Designing an antibody Fv against an Lrp/AsnC family regulator

The target is an Lrp/AsnC family transcriptional regulator from Candidatus Bathyarchaeota archaeon: MIEAYVLLRIKPGQDRSVFRKVKKLKRVTEMDTVYGEYDLLIKVQVETMEDLDSFIFDTVRAIKGVERSTTLITIEPPVEGKGR

The starting Fv, numbered sequentially along each chain (H: marks heavy, L: light, and target residues have no prefix): VH: QVQLVQSGAEVKKPGASVKVSCKASGYTFTEDDISWVRQAPGQGIEWMGWIDPEDGDTNYAQKVQGRVTMTTDRSTSTAYMDLRSLRSDDTAVYYCARDKDHYTRRSYYGGHMDVWGQGTTVTVSS VL: DVVMTQSPLSLPVTLGQPASISCRSSQSLRFNRSNTELNWFQQRPGQSPRRLIYKASTRASGVPDRFSGSGSGTDFTLKISRVEAEDVGFYYCMQTKYTPYTFGGGTKVEIK

Computed backbone of the complex, before any changes:
Amino acid sequence: MIEAYVLLRIKPGQDRSVFRKVKKLKRVTEMDTVYGEYDLLIKVQVETMEDLDSFIFDTVRAIKGVERSTTLITIEPPVEGKGR
Amino acid sequence: QVQLVQSGAEVKKPGASVKVSCKASGYTFTEDDISWVRQAPGQGIEWMGWIDPEDGDTNYAQKVQGRVTMTTDRSTSTAYMDLRSLRSDDTAVYYCARDKDHYTRRSYYGGHMDVWGQGTTVTVSS
Amino acid sequence: DVVMTQSPLSLPVTLGQPASISCRSSQSLRFNRSNTELNWFQQRPGQSPRRLIYKASTRASGVPDRFSGSGSGTDFTLKISRVEAEDVGFYYCMQTKYTPYTFGGGTKVEIK
């Protein structure tokens, strides 16, 4: 299971329509508006990197009003080493 | 005032099709989805799918996938649900409901069927 | 699919007494800090369902304040502080976080 956060920049005036479409996506488990150069932060869960790539490029970026996206893939924290 | 008015009752034989209409008034038809649900006699409520009138996008419940087509006519503000290859266990009251959203720059919430049609009884019998 | 489990299935109550209906989901319905995708509906005999509560605890317009919703995550409660004769009927919870949208099995409220 891969978790990723995706930041979306939305064309002015299309916030509601994009929010409505994004909320309907099964892979999206959380959705929050943000302040700054991006408008929307979503949390995504998929099984593989291929699924993530397909979801971002074929689904998310295909939504009318999405101008840019930036994907941040979470990583597991490093385990504290013991000896060498 | 927001209203959803559905077409009248239908009696069908197994294998036939039914098309139920849902005419919306009192709001901008393309702003909110329309969900379809059904309720068999003495039973609970089962969601069948939604349609987005803005672009025709649909989502169908797997149980009816392949037998249902949902459409809209924006010029008449009317949604349609066409169910094919009817079986006796399709006997139910069919409802349309508006999936109203609520949004601000800080949040979005949708899919809460705030207005319901009066229902359309479909009876499938030999 | 998200399974919605209501209890009790039948709830006979005395007029003027409180009623409480439980709804449990098989998955968390929390969408973010302020949004939980849980709704409550009332269906009076012979009528279409009507919305009572959305976002787990927000009362819909025109719904009397004797109705209240609470809960988060997977456990939800609808309360009627003082049952009136017009409250007879079926009550359903529904989740809208995941498609297919799913309803609880319903709770029949009737006057004892």

All structures and binding outcomes here are computed predictions, so experiments might show something different.

Given L:F31->Y + L:T99->A, the first candidate is expected to bind about as well as the starting design. Tyrosine lies against K23, T29, E30 and M31 just as phenylalanine does, so its hydroxyl appears to add little. Alanine gives up only a glancing contact with K26. The starting sequence remains the working design.

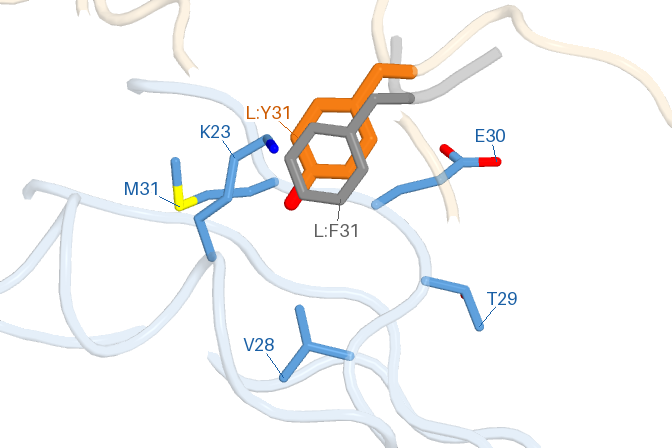
L:F31->Y is shown with the old side chain in gray, the new one in orange, and target K23, V28, T29, E30 and M31 in blue. Here and below, any dashes link polar atoms that lie close in one sampled model; the discussion ignores those that don't recur across predictions.

A quick look at H:D55->E + L:Y101->H finds predicted binding about unchanged. The longer acid keeps the salt bridge to K21 and also rests against that lysine, suggesting that either length serves. Neither residue at L:101 holds a contact with the target. The edits are set aside.

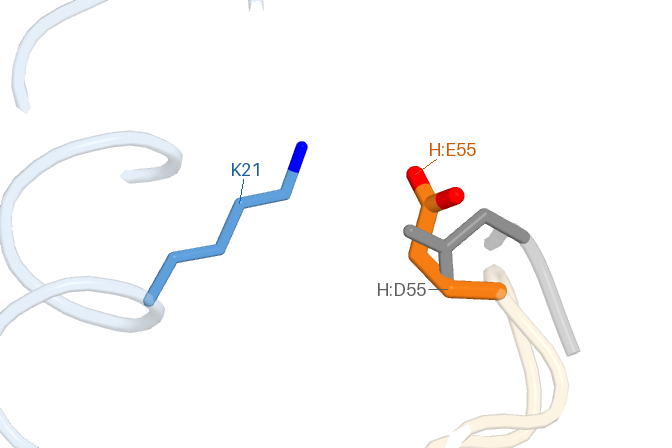
H:D55->E is shown beside target K21.

If H:G110->I + L:F31->L is made, the binder is predicted to bind better. Isoleucine puts a hydrocarbon side chain against K23, which glycine only grazes. Leucine gives up T29 but keeps K23, E30 and M31, and its backbone now hydrogen bonds to the backbone of M31, in a target strand. Elsewhere, L:K97 gains a hydrogen bond to the T29 backbone and H:Y103 gains one to D15. The smaller leucine may let its loop settle against the strand, though either edit could supply the gain. This becomes the working design.

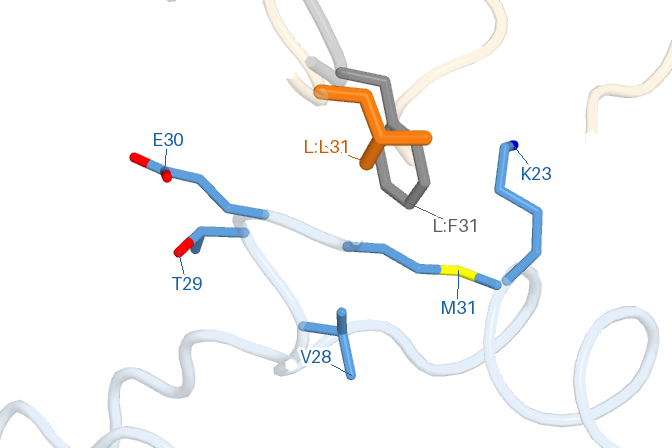
L:F31->L is shown with target K23, V28, T29, E30 and M31.

With H:W50->E + H:H112->Y included, the binder is expected to outbind the working design. Glutamate keeps tryptophan's contact with K24 and adds a salt bridge, while tyrosine hydrogen bonds to K23, which histidine scarcely reaches. Both changes plausibly suit these helical lysines. Nearby charges change partners: H:D101 gains a salt bridge to R20, while H:D52 loses its bridges to K21 and K24 and H:E31 its bridge to R16. Both edits are carried forward.

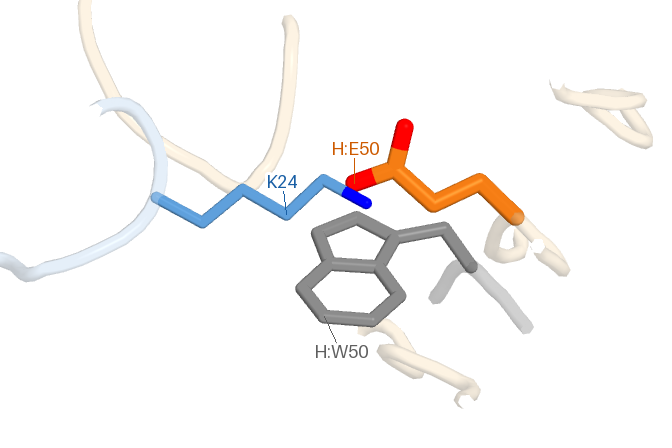
H:W50->E is shown beside target K24.

Next to the working design, the H:R106->Q + L:L31->V candidate is predicted to bind worse. With glutamine, the backbone hydrogen bond from H:106 to T33 disappears. Valine keeps the backbone bond to M31 but no longer lies against K23 and E30, probably because it is shorter. Either loss could explain the decline, and neither edit is kept.

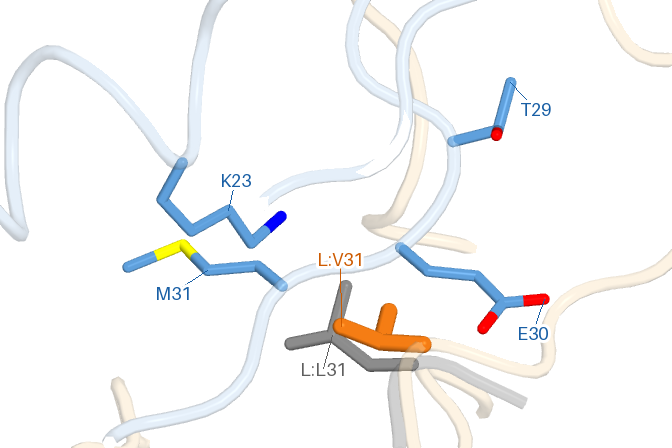
L:L31->V is shown with target K23, T29, E30 and M31.

Given H:R106->G + H:G111->E, the candidate is expected to surpass the working design. Glycine preserves the backbone hydrogen bond to T33, so that bond does not need the arginine side chain. H:111 makes no lasting target contact before or after. H:D52 regains its salt bridge to K21, while H:E31 loses a backbone bond to R16. These contacts do not clearly explain the gain, which may involve loop shape or a more negative binder facing a basic surface. Both edits join the working design.

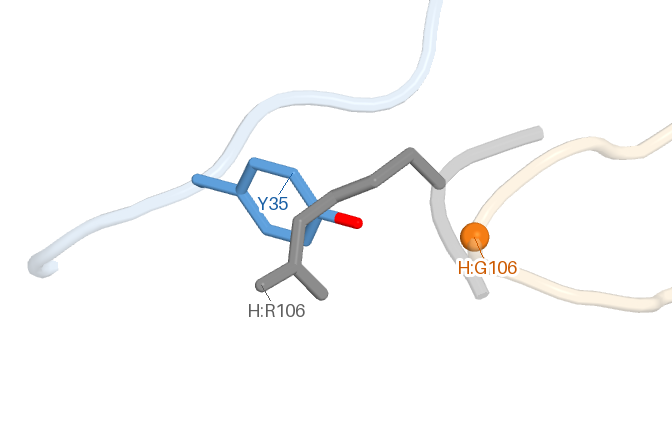
H:R106->G is shown near target Y35.

On a quick reading, H:D52->E + H:Y108->W seems neutral for predicted binding. The longer acid keeps K21 and trades its salt bridge with R20 for one with K24. Tryptophan covers F19 and M31, as tyrosine does, and extends to R20 and K23. The wider contact brings no evident net benefit, and the working design stands.

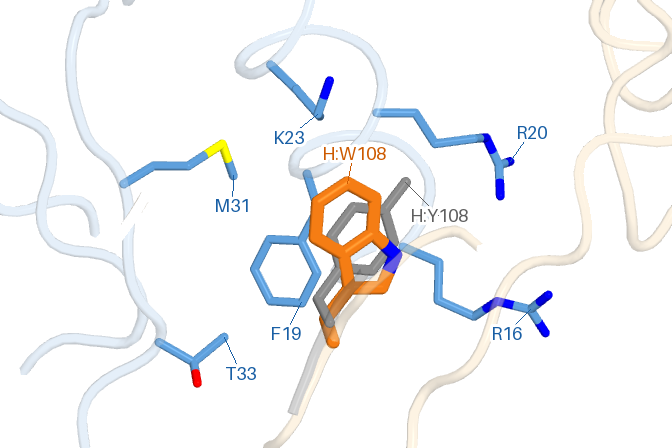
H:Y108->W is shown with target R16, F19, R20, K23, M31 and T33.

If H:E50->W + L:L31->F is made, modelled binding gets worse. Both edits restore starting residues. Tryptophan still touches K24 but offers no opposing charge, and phenylalanine regains T29 while losing the backbone bond to M31. The salt bridges from H:D57 to K21 and H:D101 to R20 also go. The result supports the earlier glutamate and leucine as a pair, and both stay.

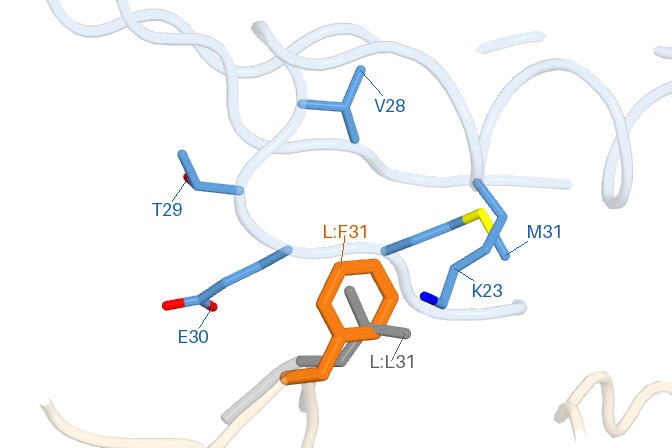
L:L31->F is shown with target K23, V28, T29, E30 and M31.

With H:Y108->F + L:Y98->I included, the binder is expected to track the working design closely. Phenylalanine keeps F19 and M31 and adds R20, suggesting that the hydroxyl at H:108 is dispensable. Isoleucine at L:98 still brushes K26 and loses only faint contacts with V28 and T29. Neither edit is adopted.

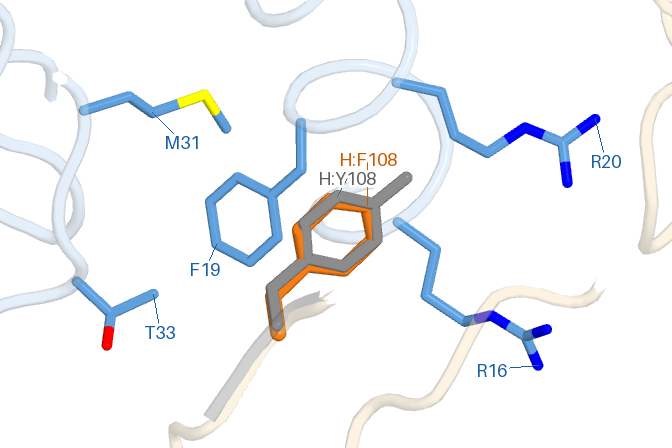
H:Y108->F is shown with target R16, F19, R20, M31 and T33.

Compared with the working design, the H:T30->A + H:D33->R candidate is computed to bind worse. Alanine removes only a marginal contact with R20. Arginine, however, replaces an aspartate that forms salt bridges with R20 and K24, and sets a positive charge close to R20. H:D52 and H:D57 also lose their bridges to K21, with H:D57 turning to K24. Charge reversal is the likelier cause, and both edits are dropped.

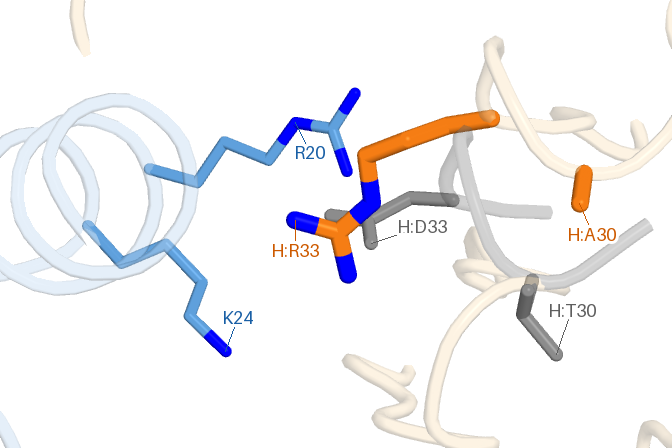
H:T30->A + H:D33->R is shown with target R20 and K24.

Given H:D33->S + H:Y112->S, the candidate is expected to fall short of the working design. Serine at H:33 offers a hydrogen bond to K24 in place of the salt bridges to R20 and K24. Serine at H:112 no longer reaches K23. H:E50 gains a salt bridge to K24, apparently too little to compensate, and H:D52 loses its bridge to K21. The aspartate and tyrosine stay.

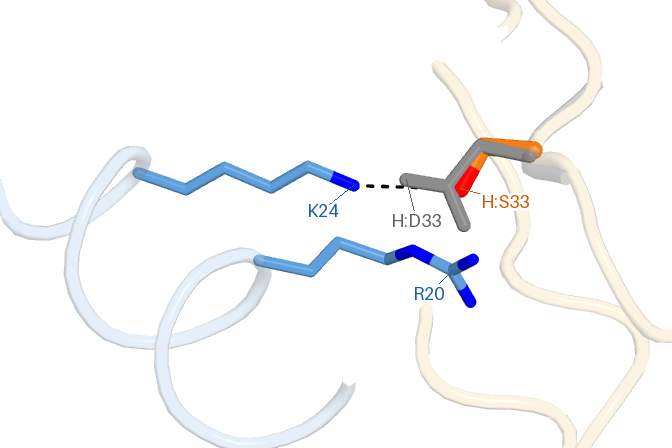
H:D33->S is shown with target R20 and K24.

A quick pass on H:Y108->K + L:K97->W points to a large loss in predicted binding. Lysine at H:108 keeps F19 but loses M31, and brings positive charge toward a basic helix. Tryptophan at L:97 spreads across K23, V28, T29, E30 and M31 but forfeits the hydrogen bond to the T29 backbone. Either edit may be responsible, and touching more residues is evidently no guarantee of a gain. The working design is unchanged.

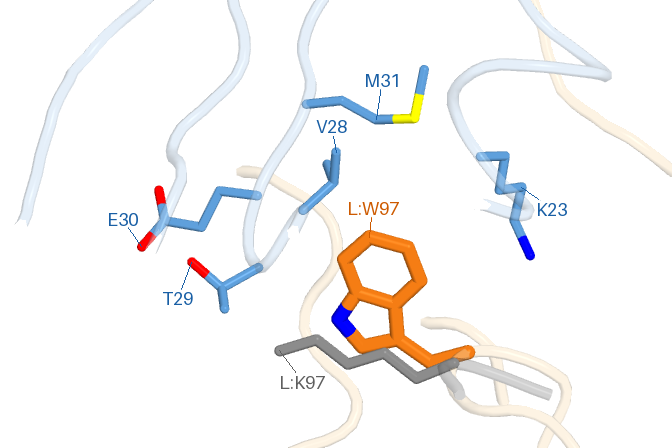
L:K97->W is shown with target K23, V28, T29, E30 and M31.

If H:D32->E + H:E54->R is made, the binder is predicted to bind about equally well. Glutamate at H:32 preserves the salt bridge to R16. H:54 only skims R20 with either charge, which may be why a reversal is tolerated here, unlike at the closely engaged H:33. The edits are not carried forward.

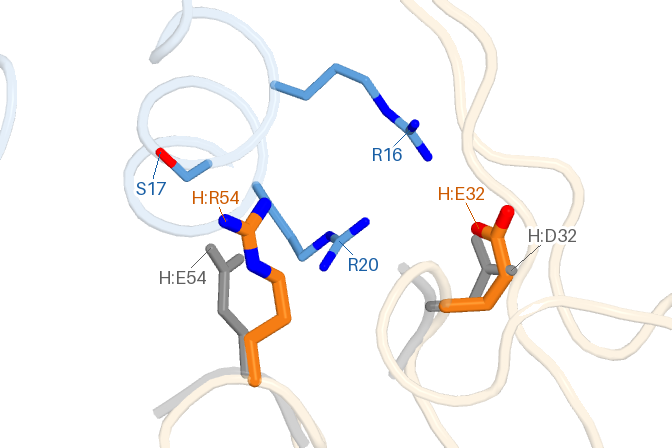
H:D32->E + H:E54->R is shown with target R16, S17 and R20.

With H:D101->E + L:K97->R included, the binder is expected to underperform the working design. Glutamate lies against R16 and R20 but keeps a salt bridge only to R20, whereas aspartate bridges both. Arginine hydrogen bonds to the backbone of V28 and T29 but loses lysine's close fit against T29, and L:L31 loses contact with K23. Both edits conserve charge, so side-chain length and shape probably matter. Neither is kept.

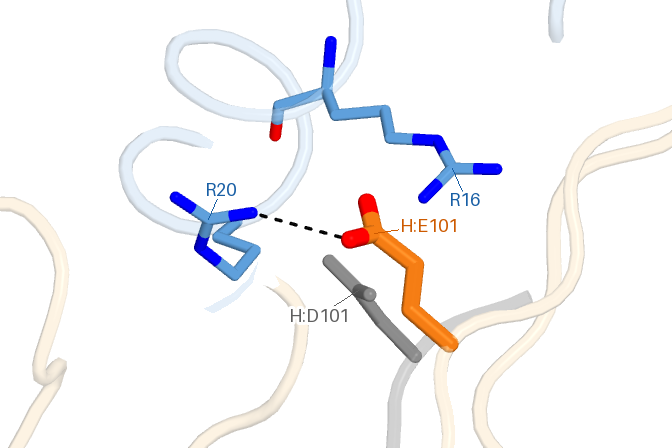
H:D101->E is shown with target R16 and R20.

Next to the working design, the H:D52->Y + H:G106->P candidate has about the same modelled binding. Tyrosine rests against R20 and K21 in place of aspartate's salt bridges. Proline keeps the backbone bond to T33 and adds contact with Y35. New salt bridges from H:D32 to R20 and H:E50 to K24 may offset the missing acid. The working design is retained.

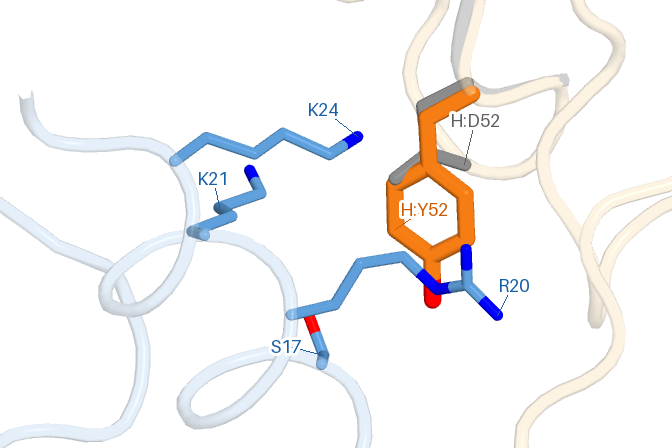
H:D52->Y is shown with target S17, R20, K21 and K24.

The best design overall carries H:W50->E + H:R106->G + H:G110->I + H:G111->E + H:H112->Y + L:F31->L. It is predicted to bind far better than the start, with a confidently modelled interface.

Its sequence: VH: QVQLVQSGAEVKKPGASVKVSCKASGYTFTEDDISWVRQAPGQGIEWMGEIDPEDGDTNYAQKVQGRVTMTTDRSTSTAYMDLRSLRSDDTAVYYCARDKDHYTRGSYYIEYMDVWGQGTTVTVSS VL: DVVMTQSPLSLPVTLGQPASISCRSSQSLRLNRSNTELNWFQQRPGQSPRRLIYKASTRASGVPDRFSGSGSGTDFTLKISRVEAEDVGFYYCMQTKYTPYTFGGGTKVEIK

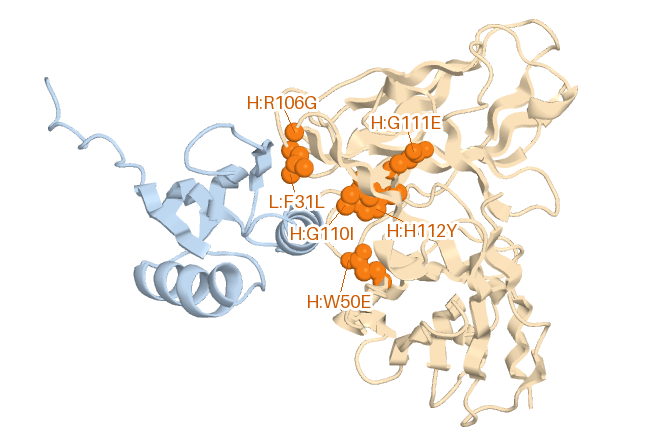
The whole final complex is shown with the target in pale blue, the binder in pale orange, and side chains that differ from the start as orange spheres.

The predictions favor an acidic heavy-chain surface facing the target's helical R16, R20, K21 and K24. Aspartates at H:33 and H:101 appear central, supported by glutamate at H:50, aspartate at H:57 and either acid at H:32 and H:55. H:52 is more permissive, accepting either acid or tyrosine. An aromatic ring at H:108 suits F19 and M31, while isoleucine at H:110 and tyrosine at H:112 suit K23.

Along the target's strand, the predictions favor backbone hydrogen bonds: leucine at L:31 with M31, lysine at L:97 with T29, and a residue such as glycine or proline at H:106 that preserves the bond to T33. They argue against positive charge at H:33 or H:108, serine at H:33 or H:112, a longer acid at H:101, valine or phenylalanine at L:31, and bulkier replacements for L:K97. Because the edits come in pairs, each of these single-position preferences remains an inference.